# Editing a minibinder against an Xcc1710-like protein

The target was the Xcc1710-like domain-containing protein from Acidithiobacillus.

Target sequence: MKLHLQRDAHRNVIHAYGPQGIVIHGENYGQGLLVGAEWLHSPWGPEHADALEFSHFDEVVTRRPDIVLLGTGKHLHFPLELLRALRAAGLAVEVMDTSAACRTYNILLAEDRMVIAALLPPLA

Starting binder sequence: MALTKKERAFEARLSILRIRTNDNGSSSKEDRKKMAKFLIERAKYEASDEKELRALKKAIDAFAEQ

Folding the sequences together gives this model.
């Protein structure tokens, strides 16, 4: 059975992040990104955190992750009204800058948690 | 014993807290106290209920006092 050797190879691990974007499975994503263990969607979201809206999270709500990491770009933005709406829809959301979100995502993924990272570009 | 979705979310929040505090493990006690105040303010908005908020505050305070 080759499955157990390939399971970690199928998971969307963030291999690098920086000014150029976010690298997963050898592909660079220069725009916003939604990513989970076996699913990703790019481009995602607005150019900047202050334009984030609830509708950007429709797919996240549908997937029902245990935790959502919101990477708000180069600097932390804390969109209070949005966070309240996301919580009311049943999402557990933790907000941080995108670089921190990338690091945190990899750790939570390695812990086998049902995590989705919603990531604006690292320089956004 | 199987965890509920709410319990799995809380466990993930605790793991996130450990990650954040581990990044500051060499910080002075004064800096840890400043970080703890920041984390408590965020927990007010991110916690799903009062029980979760109390548990997060307890863990944050323990980090500050170590």

All structures and outcomes described here are computed predictions that have not been verified by measurement.

## The first helix and its neighbors

The first variant combined K5V and R8M in binder helix 1. Lys5 had rested against target Arg64 and hydrogen-bonded to the backbone of target Pro65, while Arg8 had formed a salt bridge with target Asp66. Our calculations indicated that the edits strongly disfavored complex formation, so the starting design remained the template, the best design so far. No reliable pose emerged, perhaps because neither nonpolar replacement could supply those polar bonds.

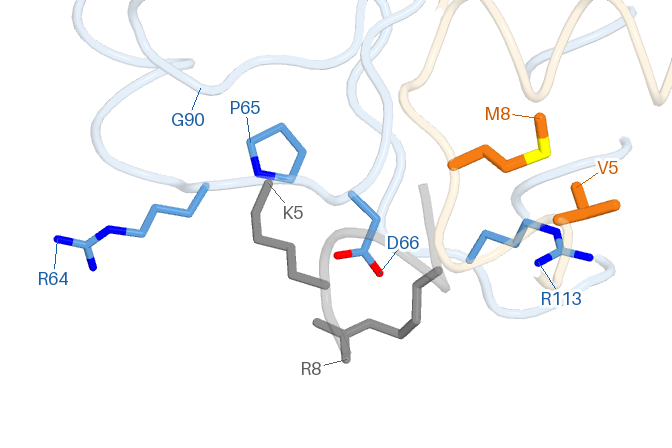
K5V and R8M overlaid on the template pose near target Arg64, Pro65 and Asp66, with old side chains gray, new ones orange and target residues blue. Dashes in these pictures mark polar contacts in a single prediction; a bond that most other predictions lack is treated as absent in the text.

Next came I16V and E46N. Binder Ile16 had touched target Ile67, Leu69, Glu94, Thr104 and Leu108, while Glu46 in helix 2 had no steady partner. This variant was predicted to engage the target more strongly and became the template. Val16 kept all those contacts except Leu69, and Asn46 hydrogen-bonded to target Glu94. Binder Arg13 gained a bond to the target's Val93 backbone, and binder Arg18 a salt bridge to target Glu111. Removing a negative charge near Glu94 may have helped, though neither edit was tested alone.

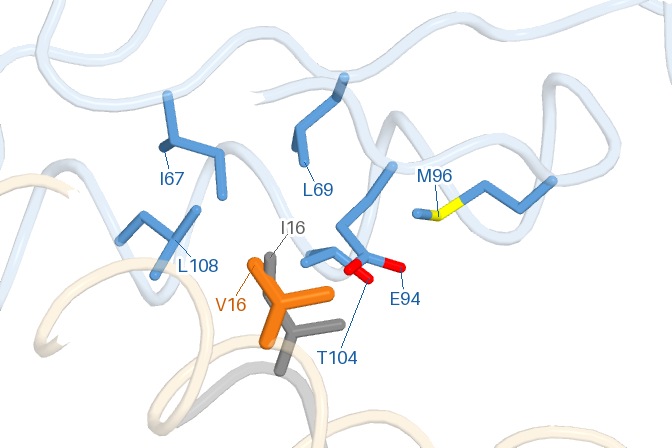
I16V among target Ile67, Leu69, Glu94, Thr104 and Leu108.

E11T and S15I changed binder Glu11, which grazed target Arg113, and Ser15, which hydrogen-bonded to target Glu111 and Arg113. My read of the prediction was a probable large loss in affinity. Neither new residue held a contact, and the binder shifted, pulling its Lys5 off target Arg64 and Pro65. Isoleucine lacks the hydroxyl that probably suited this charged patch.

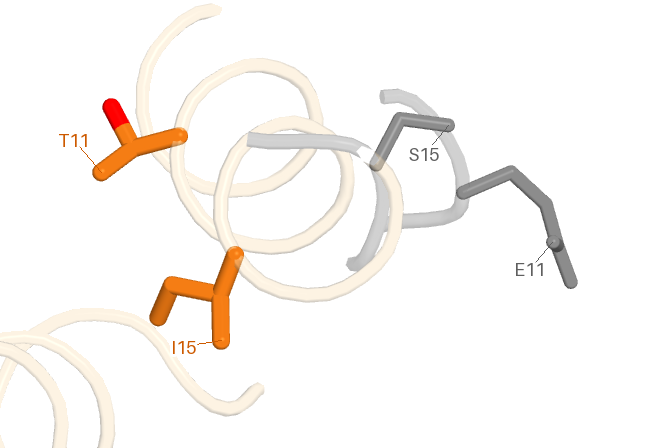
S15I and E11T, with the template overlaid on the variant's pose and no target residue close enough to draw.

S15H altered the same serine, alongside Y45F in helix 2. Binder Tyr45 had lain against target Phe78 and Leu80, with a backbone hydrogen bond to target Arg87. The predicted result: a much worse binder. His15 still bonded to target Glu111, and Phe45 touched target Leu80 and Arg84, but binder Lys5 and Arg8 lost contacts. The larger histidine may have displaced helix 1, although the missing tyrosine hydroxyl could also have mattered.

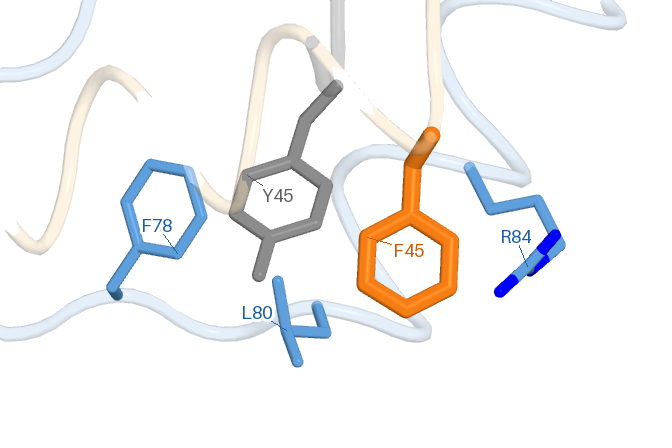
Y45F beside target Phe78, Leu80 and Arg84.

A9T and R20Q replaced binder Ala9, which brushed target Asp66 and Ala92, and Arg20, which leaned on target Met96. Predicted affinity improved over the template, and both edits were carried forward. Thr9 hydrogen-bonded to the backbone of target Asp66, while Gln20 had no steady contact. The added hydroxyl plausibly helped secure helix 1 despite some packing lost elsewhere, but its contribution was not isolated.

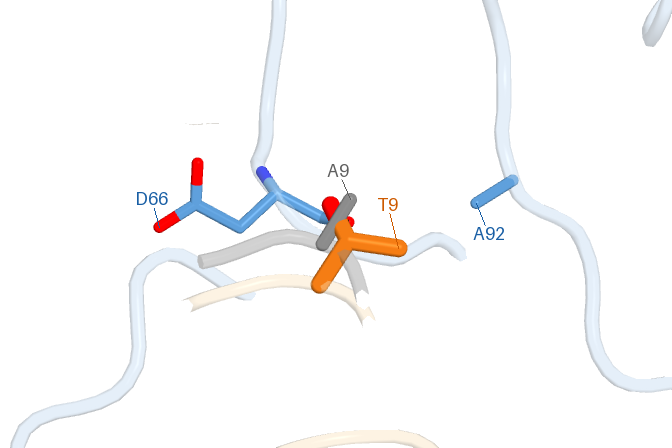
A9T beside target Asp66 and Ala92.

## The target's charged patches and Ile67

S15A and R42Y changed the binder serine bonded to target Glu111 and the helix 2 arginine resting on target Phe78. Our calculations indicated that this pair strongly disfavored complex formation. Tyr42 kept Phe78 and added target Glu94 and a bond to the target's Val93 backbone, but Ala15 made only glancing contacts. Losing the serine hydroxyl may have outweighed those additions, or tyrosine may itself have fitted poorly.

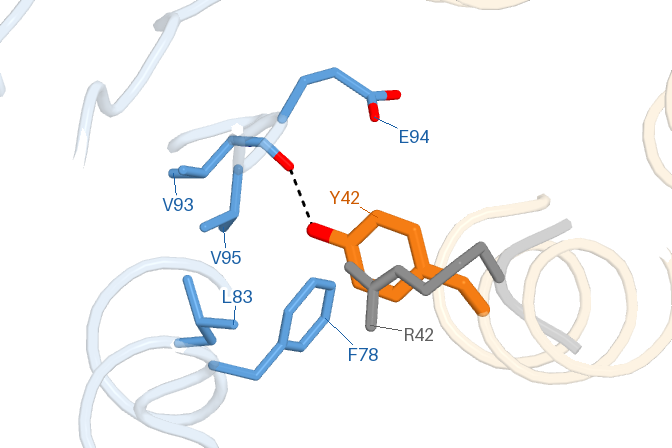
R42Y near target Phe78, Val93 and Glu94.

D23E and E41L followed. Binder Asp23 had formed a salt bridge with target Arg103, and binder Glu41 had no lasting contact. The variant was predicted to engage the target about as strongly as the template and was not adopted. Glu23 kept the bridge and Leu41 found no partner, suggesting that either acid could reach the flexible arginine.

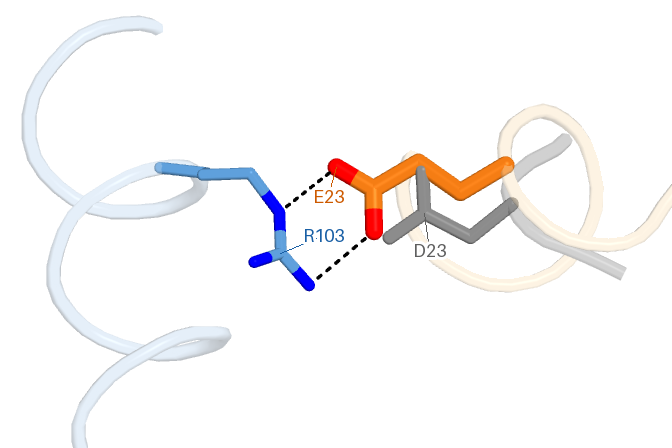
D23E beside target Arg103.

E11S and S15I revisited binder Glu11, at the fringe of target Arg113, and Ser15, bonded to target Glu111. I read the prediction as a probable steep drop in affinity. The model could not place the binder with confidence. Because S15I had now fared badly with two different companions, suspicion fell on it, although both variants also removed Glu11.

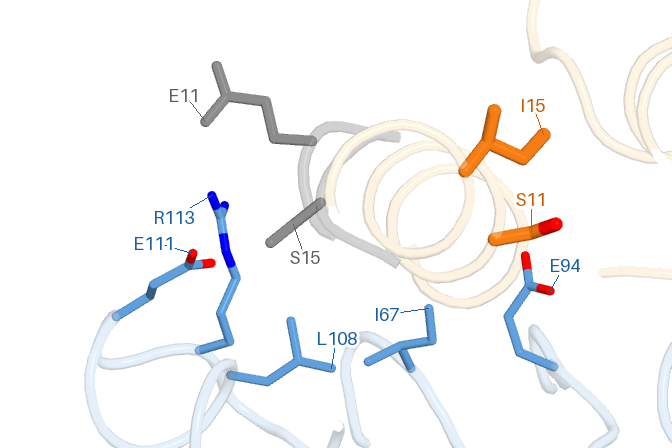
S15I and E11S overlaid on the template pose near target Leu108, Glu111 and Arg113.

A12Y, S15W and Y45V changed three binder residues that had contacted target Ile67, Glu111 and Arg87, respectively. The computed verdict: a far worse binder. It adopted a different pose, with Trp15 against target Thr104, Ile107 and Leu108, Tyr12 scarcely touching, and Val45 disengaged. Two large rings probably could not fit where small side chains had let helix 1 lie close.

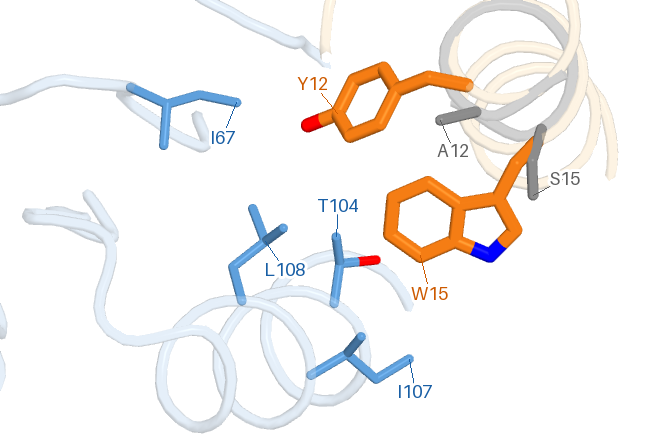
S15W and A12Y near target Ile67, Thr104, Ile107 and Leu108, with the template overlaid on the variant's pose.

K5N and A12E replaced binder Lys5, bonded to the target's Pro65 backbone and Asp66, and Ala12, seated on target Ile67. Predicted affinity fell far below the template's, and no dependable pose was found. A likely explanation is that glutamate brought charge against a hydrophobic residue, while the shorter, neutral asparagine gave up a salt bridge.

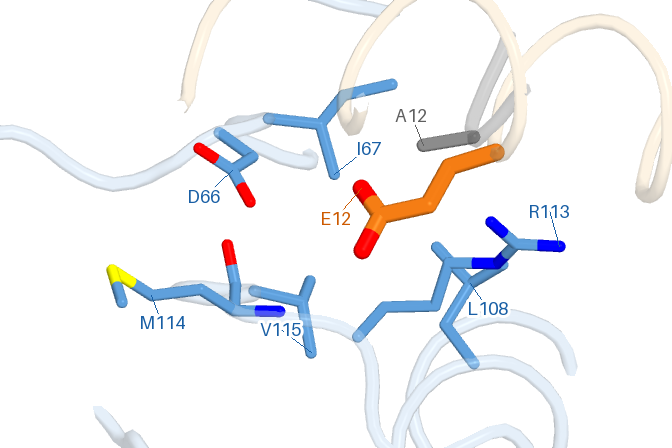
A12E overlaid on the template pose near target Asp66, Ile67 and Leu108.

K5Y, R8N and A12Y altered those same binder positions plus Arg8, another salt-bridge partner of target Asp66. Our calculations indicated that the trio strongly disfavored complex formation. The binder's placement was again uncertain. Removing two positive charges near Asp66 and crowding target Ile67 could each have contributed.

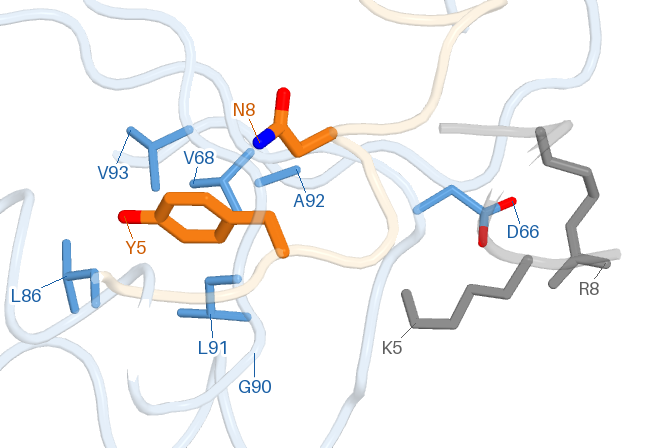
K5Y and R8N overlaid on the template pose near target Asp66, Gly90 and Ala92.

## Around the target's Glu94 strand

R13M, D23E and R42Q came together. Binder Arg13 had touched target Ala92, bonded to the Val93 backbone and formed a salt bridge with Glu94. Binder Asp23 had paired with target Arg103, and binder Arg42 had rested on target Phe78. The variant was predicted to engage the target more strongly and became the template.

Met13 settled on target Ile67, and Glu23 kept its bridge. Gln42 retained Phe78 while hydrogen-bonding to target Glu94 and the Val95 backbone. Binder Phe38 gained target Leu76 and Val95, though binder Tyr45 left target Arg87. An amide can both donate and accept hydrogen bonds, which probably suited this strand. D23E had appeared in a neutral variant, pointing toward the other two edits without separating them.

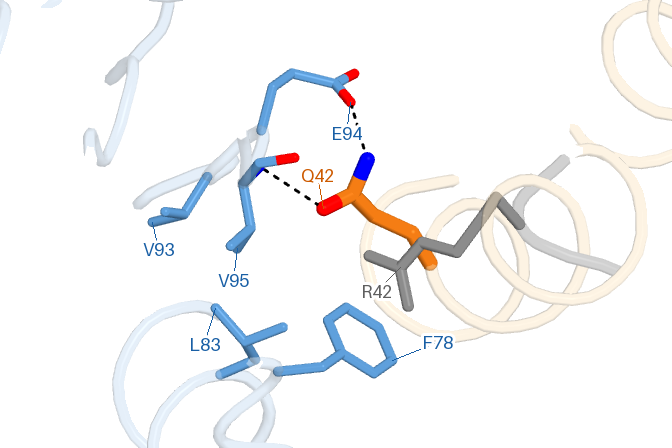
R42Q beside target Phe78, Glu94 and Val95.

E23W, Q42M and S48D changed the binder's partner for target Arg103, its strand-bonded glutamine, and a loop serine that skimmed target Arg87. My read of the model was a probable loss in affinity. Trp23 and Met42 still lay against the target but lacked the earlier polar bonds. A new salt bridge from binder Asp48 to Arg87 apparently did not compensate.

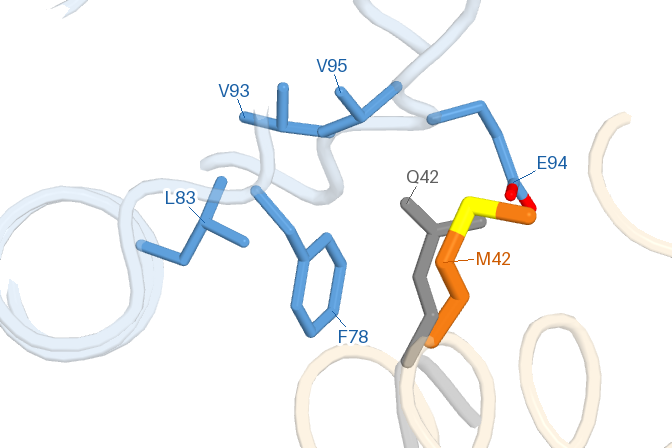
Q42M beside target Phe78, Glu94 and Val95.

## The binder's periphery and the target's Thr104 helix

K6E and N22A in helix 1 and A55E in helix 3 changed binder residues with no steady target contact. The predicted outcome: a worse binder. The replacements made no steady contacts either. Elsewhere, binder Glu11 gained a bridge to target Arg113 and binder Arg18 lost its bridge to target Glu111, among other exchanges. The contacts did not clearly explain this result.

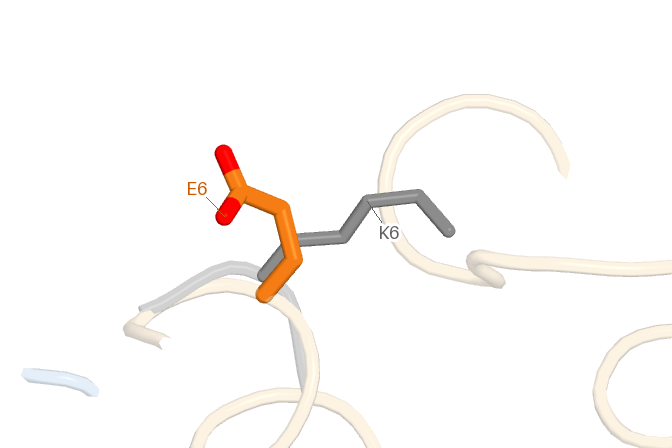
K6E, with no target residue close enough to draw.

V16S, I19L and E23Y all lay along helix 1. Binder Val16 had touched target Glu94, Thr104 and Leu108, Ile19 had touched target Ile107, and Glu23 had paired with target Arg103. Predicted affinity was greatly diminished, and no trustworthy pose remained. A polar serine in a partly hydrophobic site, altered branching at position 19 and a lost charge pair were all plausible causes.

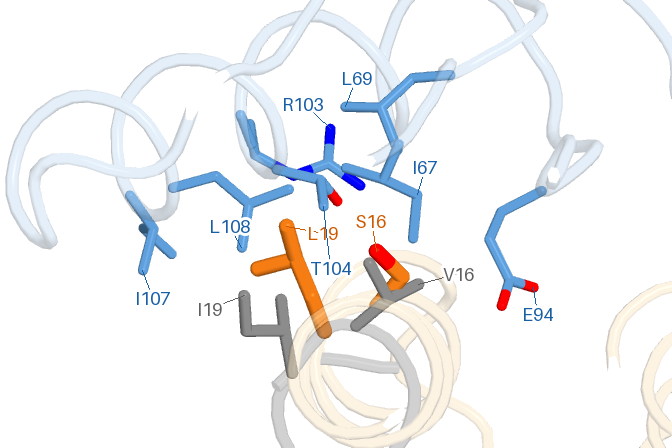
V16S and I19L overlaid on the template pose near target Glu94, Thr104, Ile107 and Leu108.

## The contact faces of both binder helices

Q42N and Y45I changed binder Gln42, bonded to target Glu94 and Val95, and Tyr45, which now lay against target Leu80 and Arg84 and hydrogen-bonded to the latter. Our calculations indicated that the edits strongly disfavored complex formation. The binder shifted, with Asn42 bonding to target Arg87 and Ile45 only grazing it. Asparagine, one carbon shorter, may have been unable to reach the strand, while isoleucine offered neither ring nor hydroxyl.

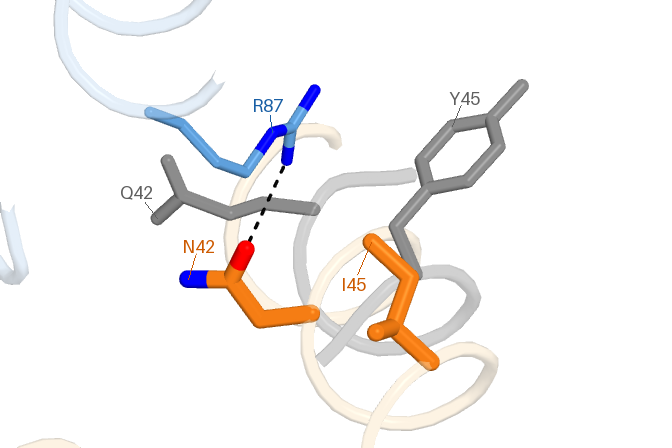
Q42N and Y45I near target Arg87, with the template overlaid on the variant's pose.

V16A and R18K replaced binder Val16, nestled against target Glu94, Thr104 and Leu108, and Arg18, paired with target Glu111. This variant was predicted to engage the target much less strongly. In a shifted pose, Ala16 met target Ala100 and Arg103, and Lys18 had no steady partner despite keeping the charge. Alanine may have been too small for the site that valine and isoleucine had filled.

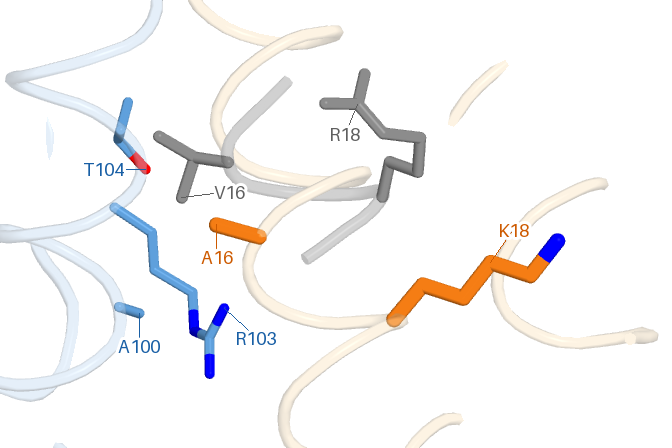
V16A and R18K with target Ala100, Arg103 and Thr104, the template overlaid on the variant's pose.

L39F and E41L altered helix 2, where binder Leu39 had no steady contact and Glu41 now touched target Phe78. My read of the prediction was probably no real difference, and the template stayed. Phe39 remained out of contact and Leu41 still touched Phe78, suggesting that this contact did not need a charge.

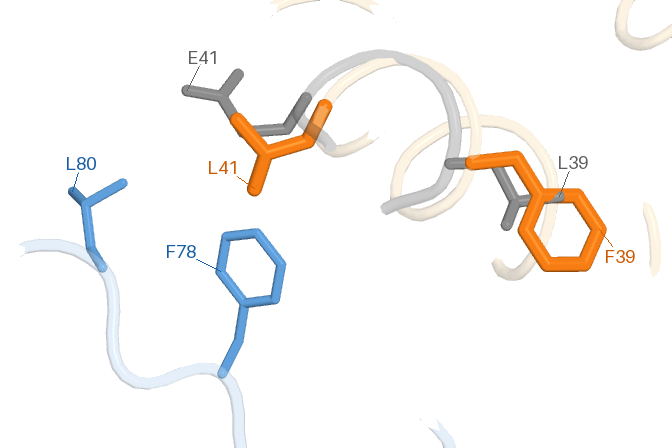
E41L and L39F with target Phe78 and Leu80.

I19F, E23R and Y45S changed binder Ile19 on target Ile107, Glu23 opposite target Arg103, and Tyr45 against target Leu80 and Arg84. The modelled result: a far worse binder, with no convincing pose. Arg23 probably repelled target Arg103, Phe19 may have crowded its site, and Ser45 lacked the ring's packing surface, but their shares could not be separated.

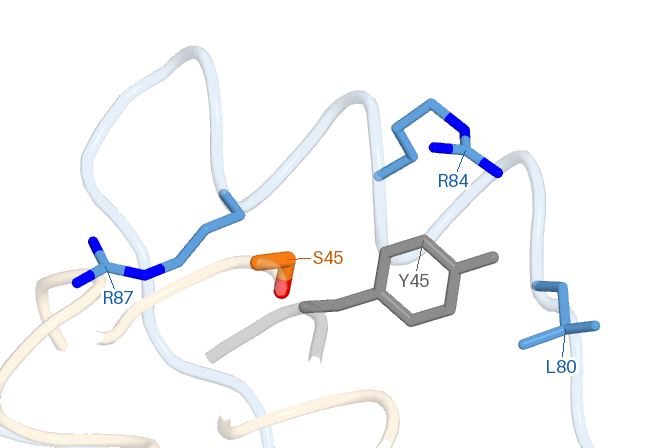
Y45S overlaid on the template pose near target Leu80, Arg84 and Arg87.

## The whole interface

The best design carried A9T, R13M, I16V, R20Q, D23E, R42Q and E46N. It was predicted to bind far better than the starting design, with a confidently modelled interface.

Final binder sequence: MALTKKERTFEAMLSVLRIQTNENGSSSKEDRKKMAKFLIEQAKYNASDEKELRALKKAIDAFAEQ

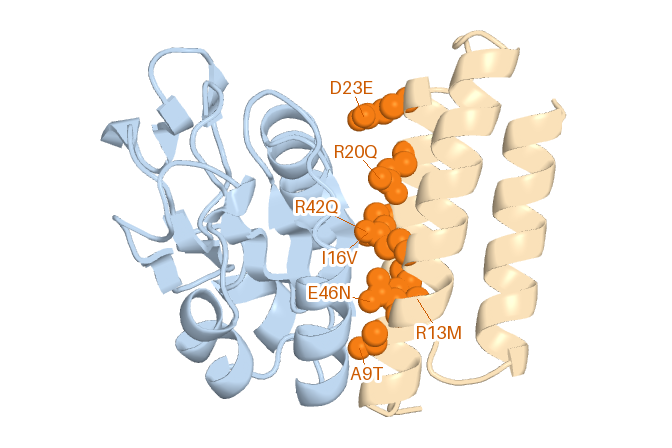
The final complex, with the target pale blue, the binder pale orange and side chains that differ from the start as orange spheres.

Because edits always came in groups, the preferences at single positions are inferences. Along binder helix 1, the predictions favored positive Lys5 and Arg8, with hydrogen-bonding Thr9, against the target loop around Asp66. They favored small Ala12 and nonpolar Met13 on target Ile67, and branched hydrophobic Val16 and Ile19 against target Thr104, Ile107 and Leu108. Binder Ser15 and Arg18 served target Glu111, and an acid at position 23 matched target Arg103.

Along helix 2, the predictions favored aromatic Phe38 against target Leu76, Phe78 and Val95, and Tyr45 against target Leu80 and Arg84. Neutral amides, Gln42 and Asn46, suited the target's Ala92 to Val95 strand, while binder positions 39 and 41 tolerated the edits tried.

The predictions disfavored variants that enlarged binder Ala12, replaced Ser15 or Tyr45, shrank Val16, shortened Gln42 or made it nonpolar, or removed the charges facing target Asp66 and Arg103.